Researcher: The target is Rho GTPase-activating protein gacHH from Dictyostelium discoideum.

Target sequence: SNKESLPFRRDVIEKVINHLRENSLDTEGIFRLSGNMESVRGIVKSFAHGEPNLSFEVHNISNALKHYLRSLDPPLIPYEFFLMLLDARKNEDAETIRNIFWKIPSDNRVVLTLLVDLMVKISENSNVNKMNSKNLSIVFGPTILKPRTPTLDRMALMTETQLQCGIIQTFIEDFHYIF

Starting antibody Fv: VH: EVQLVESGGDLVQPGGSLRLSCAASGFTFSTYWMHWVRQAPGKGLEWVSFISDDSSVIKYADSVKDRFTISRDNAKKSLYLQMTSLRAEDTAVYYCAKDKWLAFDIWGQGTLVTVSS VL: EIVMTQSPATLSVSPGERATLSCRASQSVRSDLHWYQQKPGQAPRRLIYWASTRATGIPARFSGSGSGTEFTLTISSLQSEDFAIYYCQQMKDWPPTFGGGTKVEIK

Structure prediction before any mutation:
């Protein structure tokens, strides 16, 4: 990848997620509609510097969070959990997914819990905001769950992507069991 | 104005290959998910393939997986469908479509692919 | 995959009258149901998304209703430009699937 990695800042992500929880549940297309790209880039920089600027229209904030999470290295779910989670999803084993989740480092778990809770709240209001668990799983699957070394095999890549999205969908739909 | 213009449809023999293109204008192509949908002459609509904005999620209909490859070039605002091992049942008008809420918001005019010996 | 069944295949309606088109899913799609209009020689046009939300620029005479497995598109006072084929489409699960279409024609 030619994109620069950004530092993981738990306190910043918590502030952004809380802001979105208060301001986005009725917003049509949240996490899917475009923001102003110049604004989004500036907001992402403010996240990386530890001083989140949330004085923007809500679509700019949601796009900034999405972009910020995509730029983390290591990703929100650390690399060592990638294959374990995919295998558990392939076997439709929610109990193992839960066990793996609780092994994730505590700062990452807190952020992941807040992020998935936001996704649950959005999906529960999908008749208004149009963002169901399937939409959200496409947005967040490859965003927060990535392999250390991407596969070059086209068929393997397709399978991994389906499982990545499936894991996020499981997190949303089985939230109270897993988290 | 938002427009999608497909090109590359042609008459090909069974087993042949063809590359379709879709040129996008009037919107920020790089931020939208895209689809290919086809329609056999006189028949209904059939979804073919999907690609997310950064190409991180790609999906195919079972009937075309292993034979078709979807791709995009965000700098050129273009969507592509590389088709190989073409069969008679692939004969259709192929539309590119802009995704909105996992529905097809804007459609191109289509390009006709005919697979016949 | 989820099978979408539209009825009737053809609906003959006089201008100014109400047209009612049905779409049934083989399993629940909740509200992930969309409607398209296609005129001869043209690409489809999105009419209704999320079961009941009209797309921008779609006249108020078009309305959608339903959830789960049963959905209806209603055209309350049919206009001459409304004679077309109408398709329903679900995106609850991959792959997205379409109904076979209902052709609305002049009686």
């Amino acid at each position: 990848s030619n994109k620069e990695s950004l530092p993981f800042r738990r306190d910043v992500i918590e502030k952004v997620i809380n802001h979105l929880r208060e301001n986005s549940l009725d917003t049509e297309g949240i996490f899917r509609l475009s923001g102003n790209m110049e604004s989004v880039r500036g907001i992402v920089k403010s996240f990386a510097h530890g001083e989140p600027n949330l004085s923007f229209e809500v679509h700019n904030i949601s796009n900034a969070l999405k972009h910020y999470l995509r730029s983390l290295d290591p990703p929100l779910i650390p690399y060592e959990f990638f294959l374990m989670l995919l295998d558990a999803r392939k076997n439709e084993d929610a109990e193992t997914i839960r066990n793996i989740f609780w092994k994730i480092p505590s700062d990452n778990r807190v952020v992941l819990t807040l992020l998935v809770d936001l996704m649950v709240k959005i999906s529960e209001n999908s008749n208004v905001n149009k963002m169901n668990s399937k939409n959200l799983s496409i947005v967040f699957g490859p965003t927060i769950l990535k392999p250390r070394t991407p596969t070059l095999d086209r068929m393997a890549l397709m399978t991994e992507t389906q499982l990545q999205c499936g894991i996020i969908q499981t997190f949303i739909e089985d939230f109270h069991y897993i988290f | 104005e938002v427009q999608l213009v497909e090109s590359g449809g042609d008459l090909v023999q069974p087993g042949g290959s063809l590359r379709l293109s879709c040129a996008a204008s009037g919107f920020t192509f790089s931020t939208y998910w895209m689809h290919w949908v086809r329609q056999a002459p006189g028949k209904g609509l059939e979804w073919v393939s999907f690609i997310s904005d950064d190409s991180s999620v790609i999906k195919y209909a079972d009937s075309v997986k292993d034979r078709f490859t979807i791709s995009r070039d965000n700098a050129k605002k273009s969507l592509y469908l590389q088709m190989t091992s073409l069969r008679a049942e692939d004969t259709a008008v192929y539309y590119c479509a802009k995704d909105k809420w996992l529905a097809f918001d804007i459609w191109g005019q289509g390009t006709l692919v005919t697979v016949s010996s | 995959e989820i099978v979408m069944t539209q009825s009737p295949a053809t609906l003959s309606v006089s201008p100014g009258e109400r047209a009612t088109l049905s779409c049934r899913a083989s399993q629940s799609v909740r509200s992930d149901l969309h409607w398209y209009q296609q005129k001869p020689g043209q690409a489809p046009r999105r009419l209704i998304y999320w079961a009941s939300t009209r797309a921008t620029g779609i006249p108020a005479r078009f309305s959608g209703s339903g959830s789960g497995t049963e959905f209806t598109l209603t055209i309350s006072s049919l206009q001459s430009e409304d004679f077309a084929i109408y398709y329903c489409q679900q995106m609850k699960d991959w792959p997205p699937t379409f109904g076979g279409g209902t052709k609305v024609e002049i009686k």

Modeller: Nothing here is measured; the structures and the effects on binding are all computed.

Researcher: The first step is L:W50→E/L:M91→Y, with H: and L: marking the binder's heavy and light chains, each numbered sequentially, and target residues unprefixed. In CDR-L2, L:W50 touches S126, N127, K130 and N132, while L:M91 in CDR-L3 has no steady partner. Is binding better or worse?

Modeller: Neither; predicted binding is about equal, so the start remains the baseline. L:E50 forms a salt bridge with K130 and L:Y91 rests against K134, but L:D32 and L:Y49 lose contacts. Gains and losses may cancel.

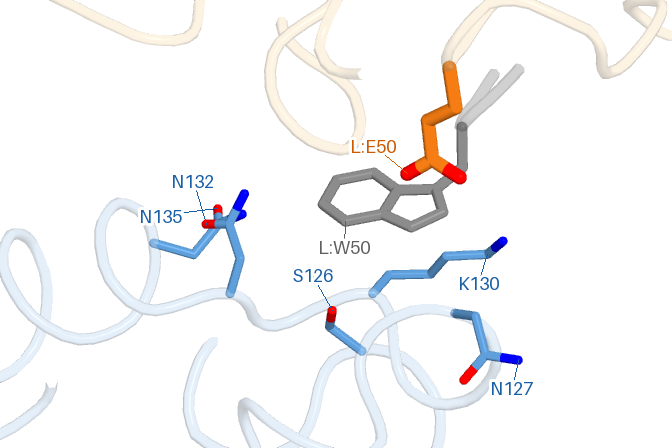
L:W50→E with S126, N127, K130 and N132, showing the old side chain in gray, the new in orange and target residues in blue. In every panel, a dashed line is a polar contact in that particular model; the text follows the consensus of the predictions, so the two can differ.

Researcher: H:W33 in CDR-H1 lies against R32, I138 and V139. Does H:W33→Y bind more tightly or more loosely?

Modeller: Far more loosely, by prediction. The variant has no reliable pose, so its contacts cannot be read. Tyrosine is probably too small to cover this largely nonpolar patch as tryptophan does.

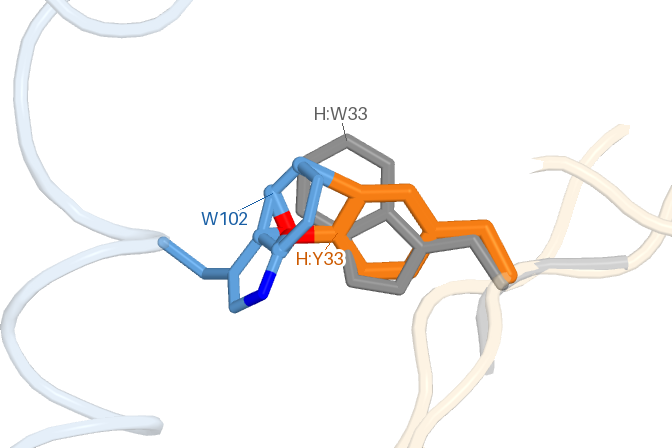
H:W33→Y with the target's W102, the baseline overlaid on the variant's pose.

Researcher: In CDR-L3, L:M91 makes no lasting contact and L:K92 only grazes K134. Does L:M91→W/L:K92→Y tighten or loosen the complex?

Modeller: It tightens the modelled complex and becomes the baseline. L:W91 reaches I138, while L:Y92 still just brushes K134. Elsewhere, H:K59 and H:D99 gain hydrogen bonds and L:W50 loses its bond to N127. Covering the hydrophobic I138 may help, though neither change can be credited alone.

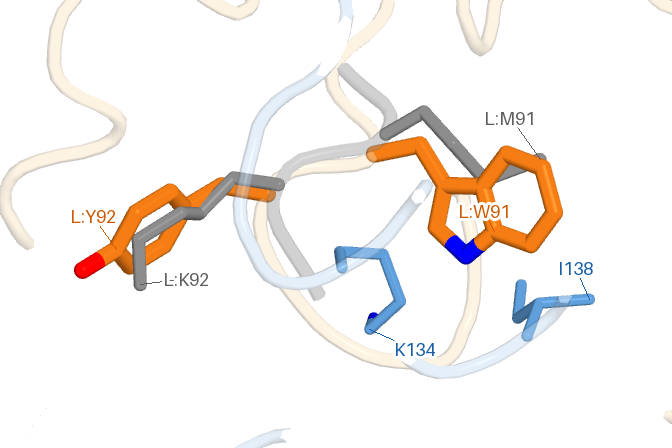
L:M91→W/L:K92→Y with the target's K134 and I138.

Researcher: H:W33 now touches N135 as well as R32, I138 and V139. If H:W33→Y is the only difference from this baseline, does binding stay the same?

Modeller: No, it is predicted to fall sharply, again without a trustworthy pose. The altered CDR-L3 apparently cannot compensate for the smaller ring.

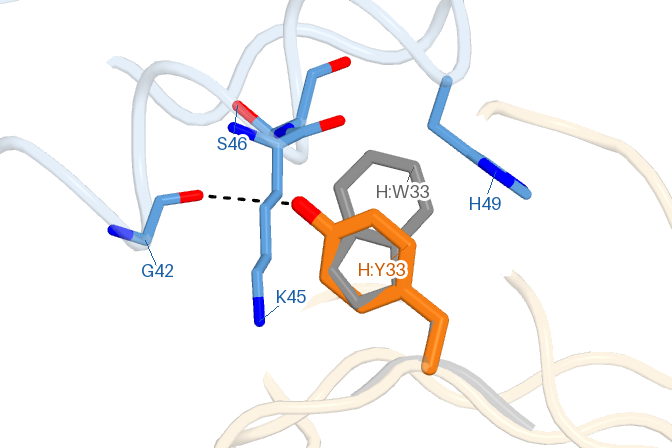
H:W33→Y with the target's G42, K45, S46 and H49, the two binders superimposed.

Researcher: H:W33→M offers those same four residues a flexible, nonpolar side chain. Better or worse?

Modeller: Much worse in the prediction, with no dependable placement. Since neither methionine nor tyrosine substitutes, the site seems to need tryptophan's broad, flat shape, beyond hydrophobic or aromatic character alone.

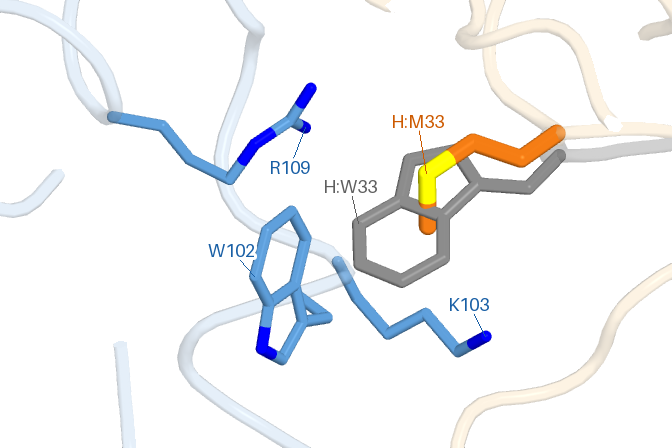
H:W33→M with the target's W102, K103 and R109, the two binders superimposed.

Researcher: L:W94 in CDR-L3 only skims K134 and I138. Does L:W94→R hold the target more tightly or more loosely?

Modeller: Far more loosely, as computed, and no convincing pose emerges. Such light contacts do not explain so large a loss. Arginine may be repelled by K134, or the tryptophan may support the loop's shape.

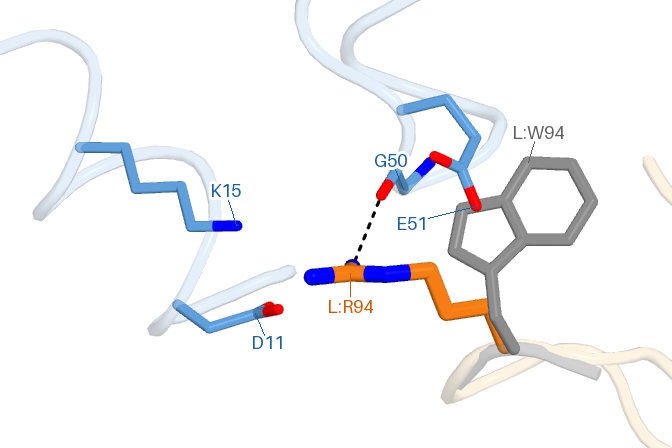
L:W94→R with the target's D11, K15, G50 and E51, the two binders superimposed.

Researcher: H:K59 in CDR-H2 hydrogen-bonds to Q162. Does H:K59→Y tighten or loosen the complex?

Modeller: It tightens the predicted complex and is carried forward. H:Y59 lies against Q162 in place of the hydrogen bond. A ring may offer more contact surface than lysine while giving up less flexibility on binding.

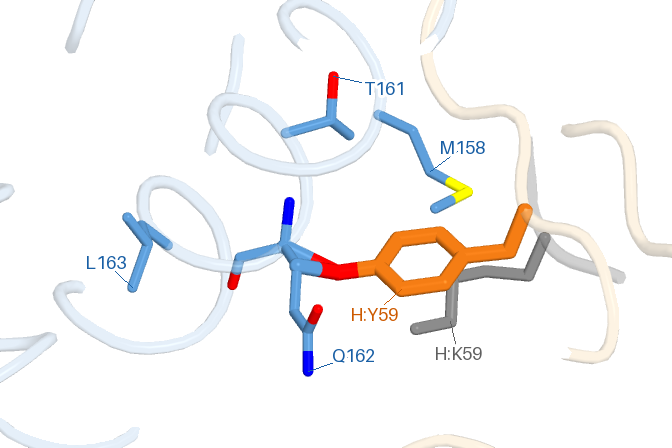
H:K59→Y with the target's M158, T161, Q162 and L163.

Researcher: L:W50 now rests on S126, K130 and N132. With L:W50→Y alone, is binding unchanged?

Modeller: No, it is expected to increase, and the change joins the baseline. L:Y50 stays against K130 and hydrogen-bonds to its backbone and to N135. Tyrosine plausibly suits this polar patch by supplying a hydroxyl while keeping an aromatic face, which the earlier glutamate lacks.

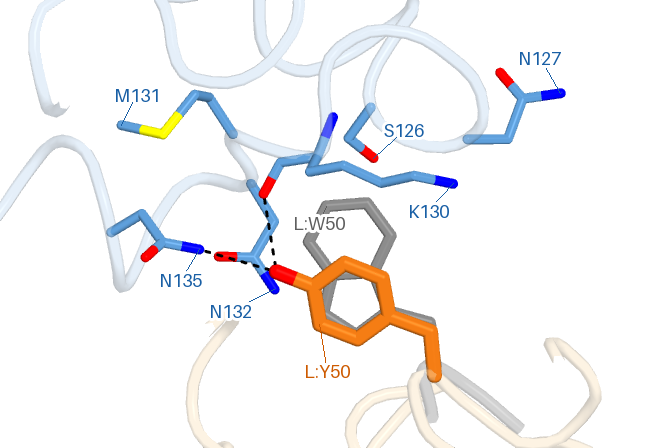
L:W50→Y with the target's S126, K130, N132 and N135.

Researcher: L:W91 sits against I138. Does L:W91→F leave binding better or worse?

Modeller: Far worse, the model predicts. L:F91 misses I138 and hardly reaches K134. The binder shifts, parting H:F50 from I138 and H:W33 from N135, while picking up contacts at L33, S34 and M158. The larger ring probably helps seat both chains around I138, so L:W91 stays.

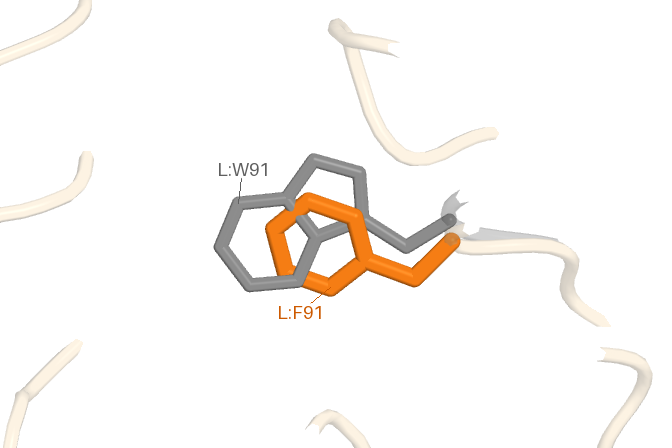
L:W91→F, the two binders superimposed, with no target residue near enough to draw.

Researcher: H:W101 in CDR-H3 spans E28, G29, R32, L33 and K130. Does H:W101→D make the complex tighter or looser?

Modeller: It loosens the modelled complex greatly. H:D101 keeps its packing only with K130 and puts a negative charge near E28. Lost surface and repulsion likely outweigh a new salt bridge between H:K100 and E28.

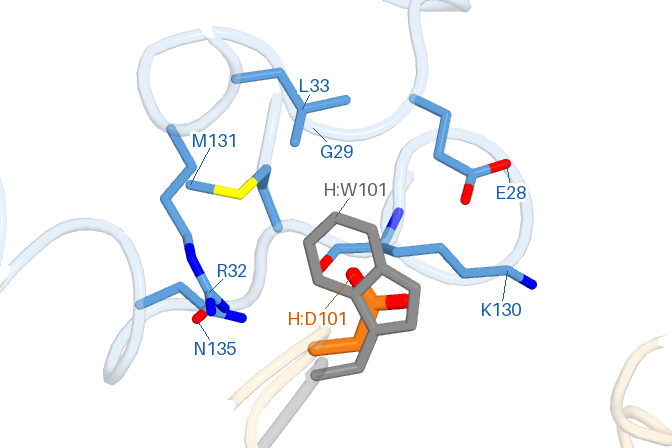
H:W101→D with the target's E28, G29, R32, L33 and K130.

Researcher: Its neighbour H:L102 leans on K134 and N135. If H:L102→E is the only change, does binding hold steady?

Modeller: No, predicted binding decreases, so leucine stays. H:E102 makes a salt bridge with K134 and a hydrogen bond to N135, but the heavy chain loses contacts at S34, V139 and M158 while gaining others at R154 and M155. The new bonds may not repay the cost of fixing a long, charged side chain and stripping its water.

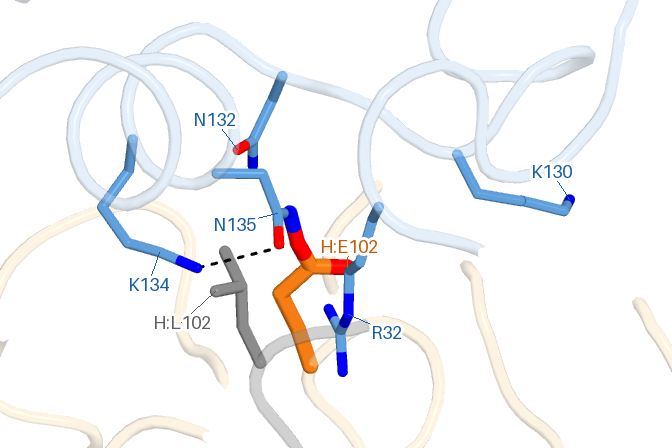
H:L102→E with the target's N132, K134 and N135.

Researcher: H:L102→D replaces the same leucine beside K134 and N135. Does that variant bind more tightly or more loosely?

Modeller: More tightly in the prediction, making it the baseline. H:D102 forms the same two bonds as glutamate, with the same losses at S34, V139 and M158. This time L:W91 also engages K134, and L:D93 hydrogen-bonds to Q169. One carbon shorter, aspartate may pair with K134 while letting CDR-L3 settle closer.

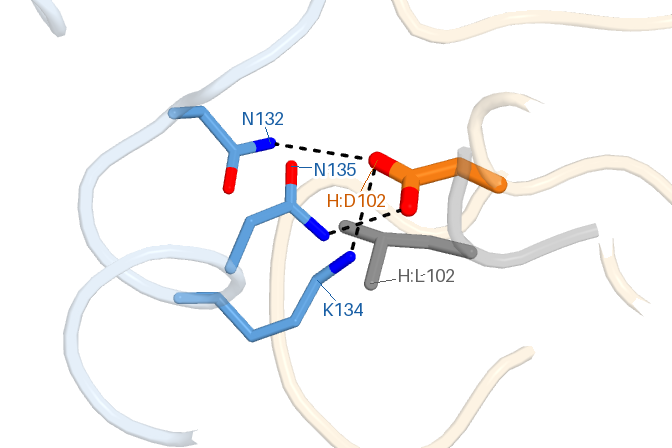
H:L102→D with the target's N132, K134 and N135.

Researcher: L:S31 in CDR-L1 makes glancing contact with N127. Does L:S31→H tighten or loosen the complex?

Modeller: Neither; computed binding is about the same, and the baseline keeps serine. Histidine meets N127 more fully and the backbone of L:Y92 bonds to N132, but L:D93 approaches the like-charged E173. These effects may offset one another.

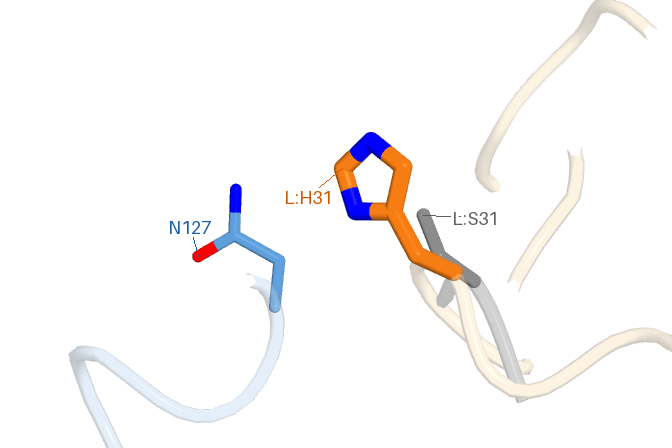
L:S31→H with the target's N127.

Researcher: H:S56 in CDR-H2 touches P142. With only H:S56→L, does binding remain the same?

Modeller: Yes, roughly, according to the model, so the change is not kept. Leucine also rests on P142, suggesting that extra bulk finds little more to cover. New contacts elsewhere, including a salt bridge from H:D54 to R70, bring no evident benefit.

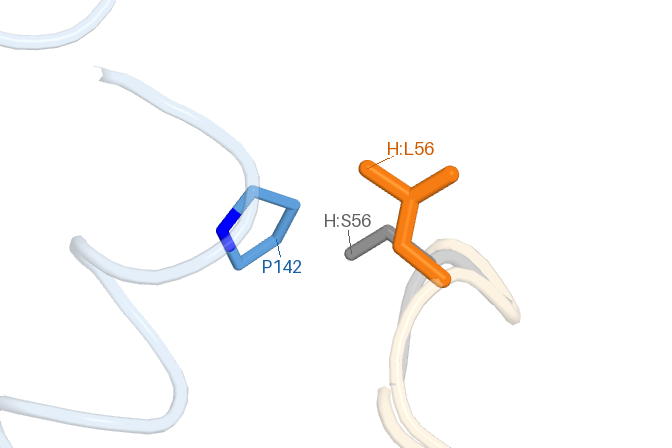
H:S56→L with the target's P142.

Researcher: The framework residue L:Y49 just reaches K130. Is binding better or worse with L:Y49→W?

Modeller: Probably worse, though the prediction is uncertain, and tyrosine stays. L:W49 finds no steady partner, while the heavy chain gains hydrogen bonds to Q162 and E28. The contacts do not clearly explain a loss; the bulkier ring may fit poorly.

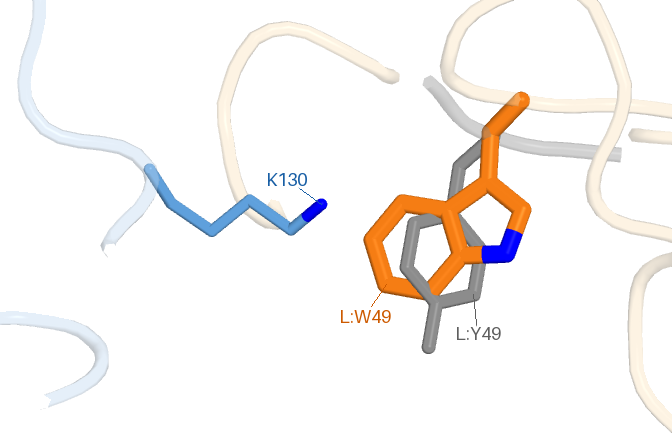
L:Y49→W with the target's K130.

Researcher: Which design is best overall?

Modeller: The one carrying H:K59→Y/H:L102→D/L:W50→Y/L:M91→W/L:K92→Y. It is predicted to bind far better than the start, with a confidently modelled interface.

Its sequence: VH: EVQLVESGGDLVQPGGSLRLSCAASGFTFSTYWMHWVRQAPGKGLEWVSFISDDSSVIYYADSVKDRFTISRDNAKKSLYLQMTSLRAEDTAVYYCAKDKWDAFDIWGQGTLVTVSS VL: EIVMTQSPATLSVSPGERATLSCRASQSVRSDLHWYQQKPGQAPRRLIYYASTRATGIPARFSGSGSGTEFTLTISSLQSEDFAIYYCQQWYDWPPTFGGGTKVEIK

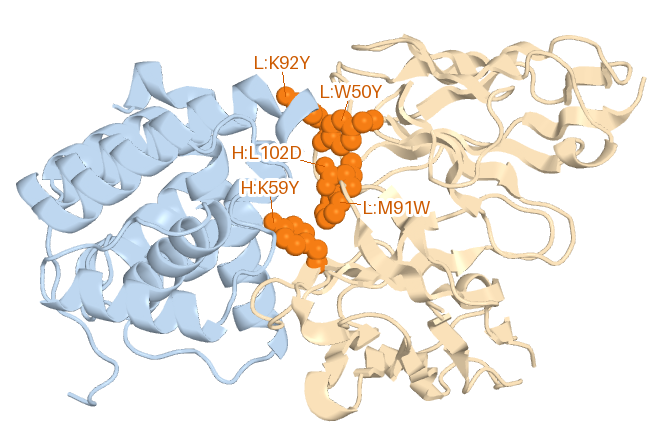
The whole final complex, with the target pale blue, the binder pale orange and side chains that differ from the start as orange spheres.

Researcher: What does this target want from a binder?

Modeller: The predictions favor large aromatic side chains around I138 and K134, namely tryptophans at H:33, L:91 and L:94, with another at H:101 over the loop from E28 to L33. H:F50 and H:V57 also cover I138, though no step varies them. At the polar sites, they favor a short acid at H:102 for K134 and N135, tyrosine at L:50 beside K130, and tyrosine at H:59 against Q162. What L:Y92 contributes by itself is unresolved.

They disfavor smaller or charged replacements for those tryptophans, including an acid facing E28, as well as the longer glutamate at H:102 and probably tryptophan at L:49. Extra bulk at L:31 or H:56 brings no predicted gain. Even a new salt bridge appears to help only when its side chain fits the rest of the interface.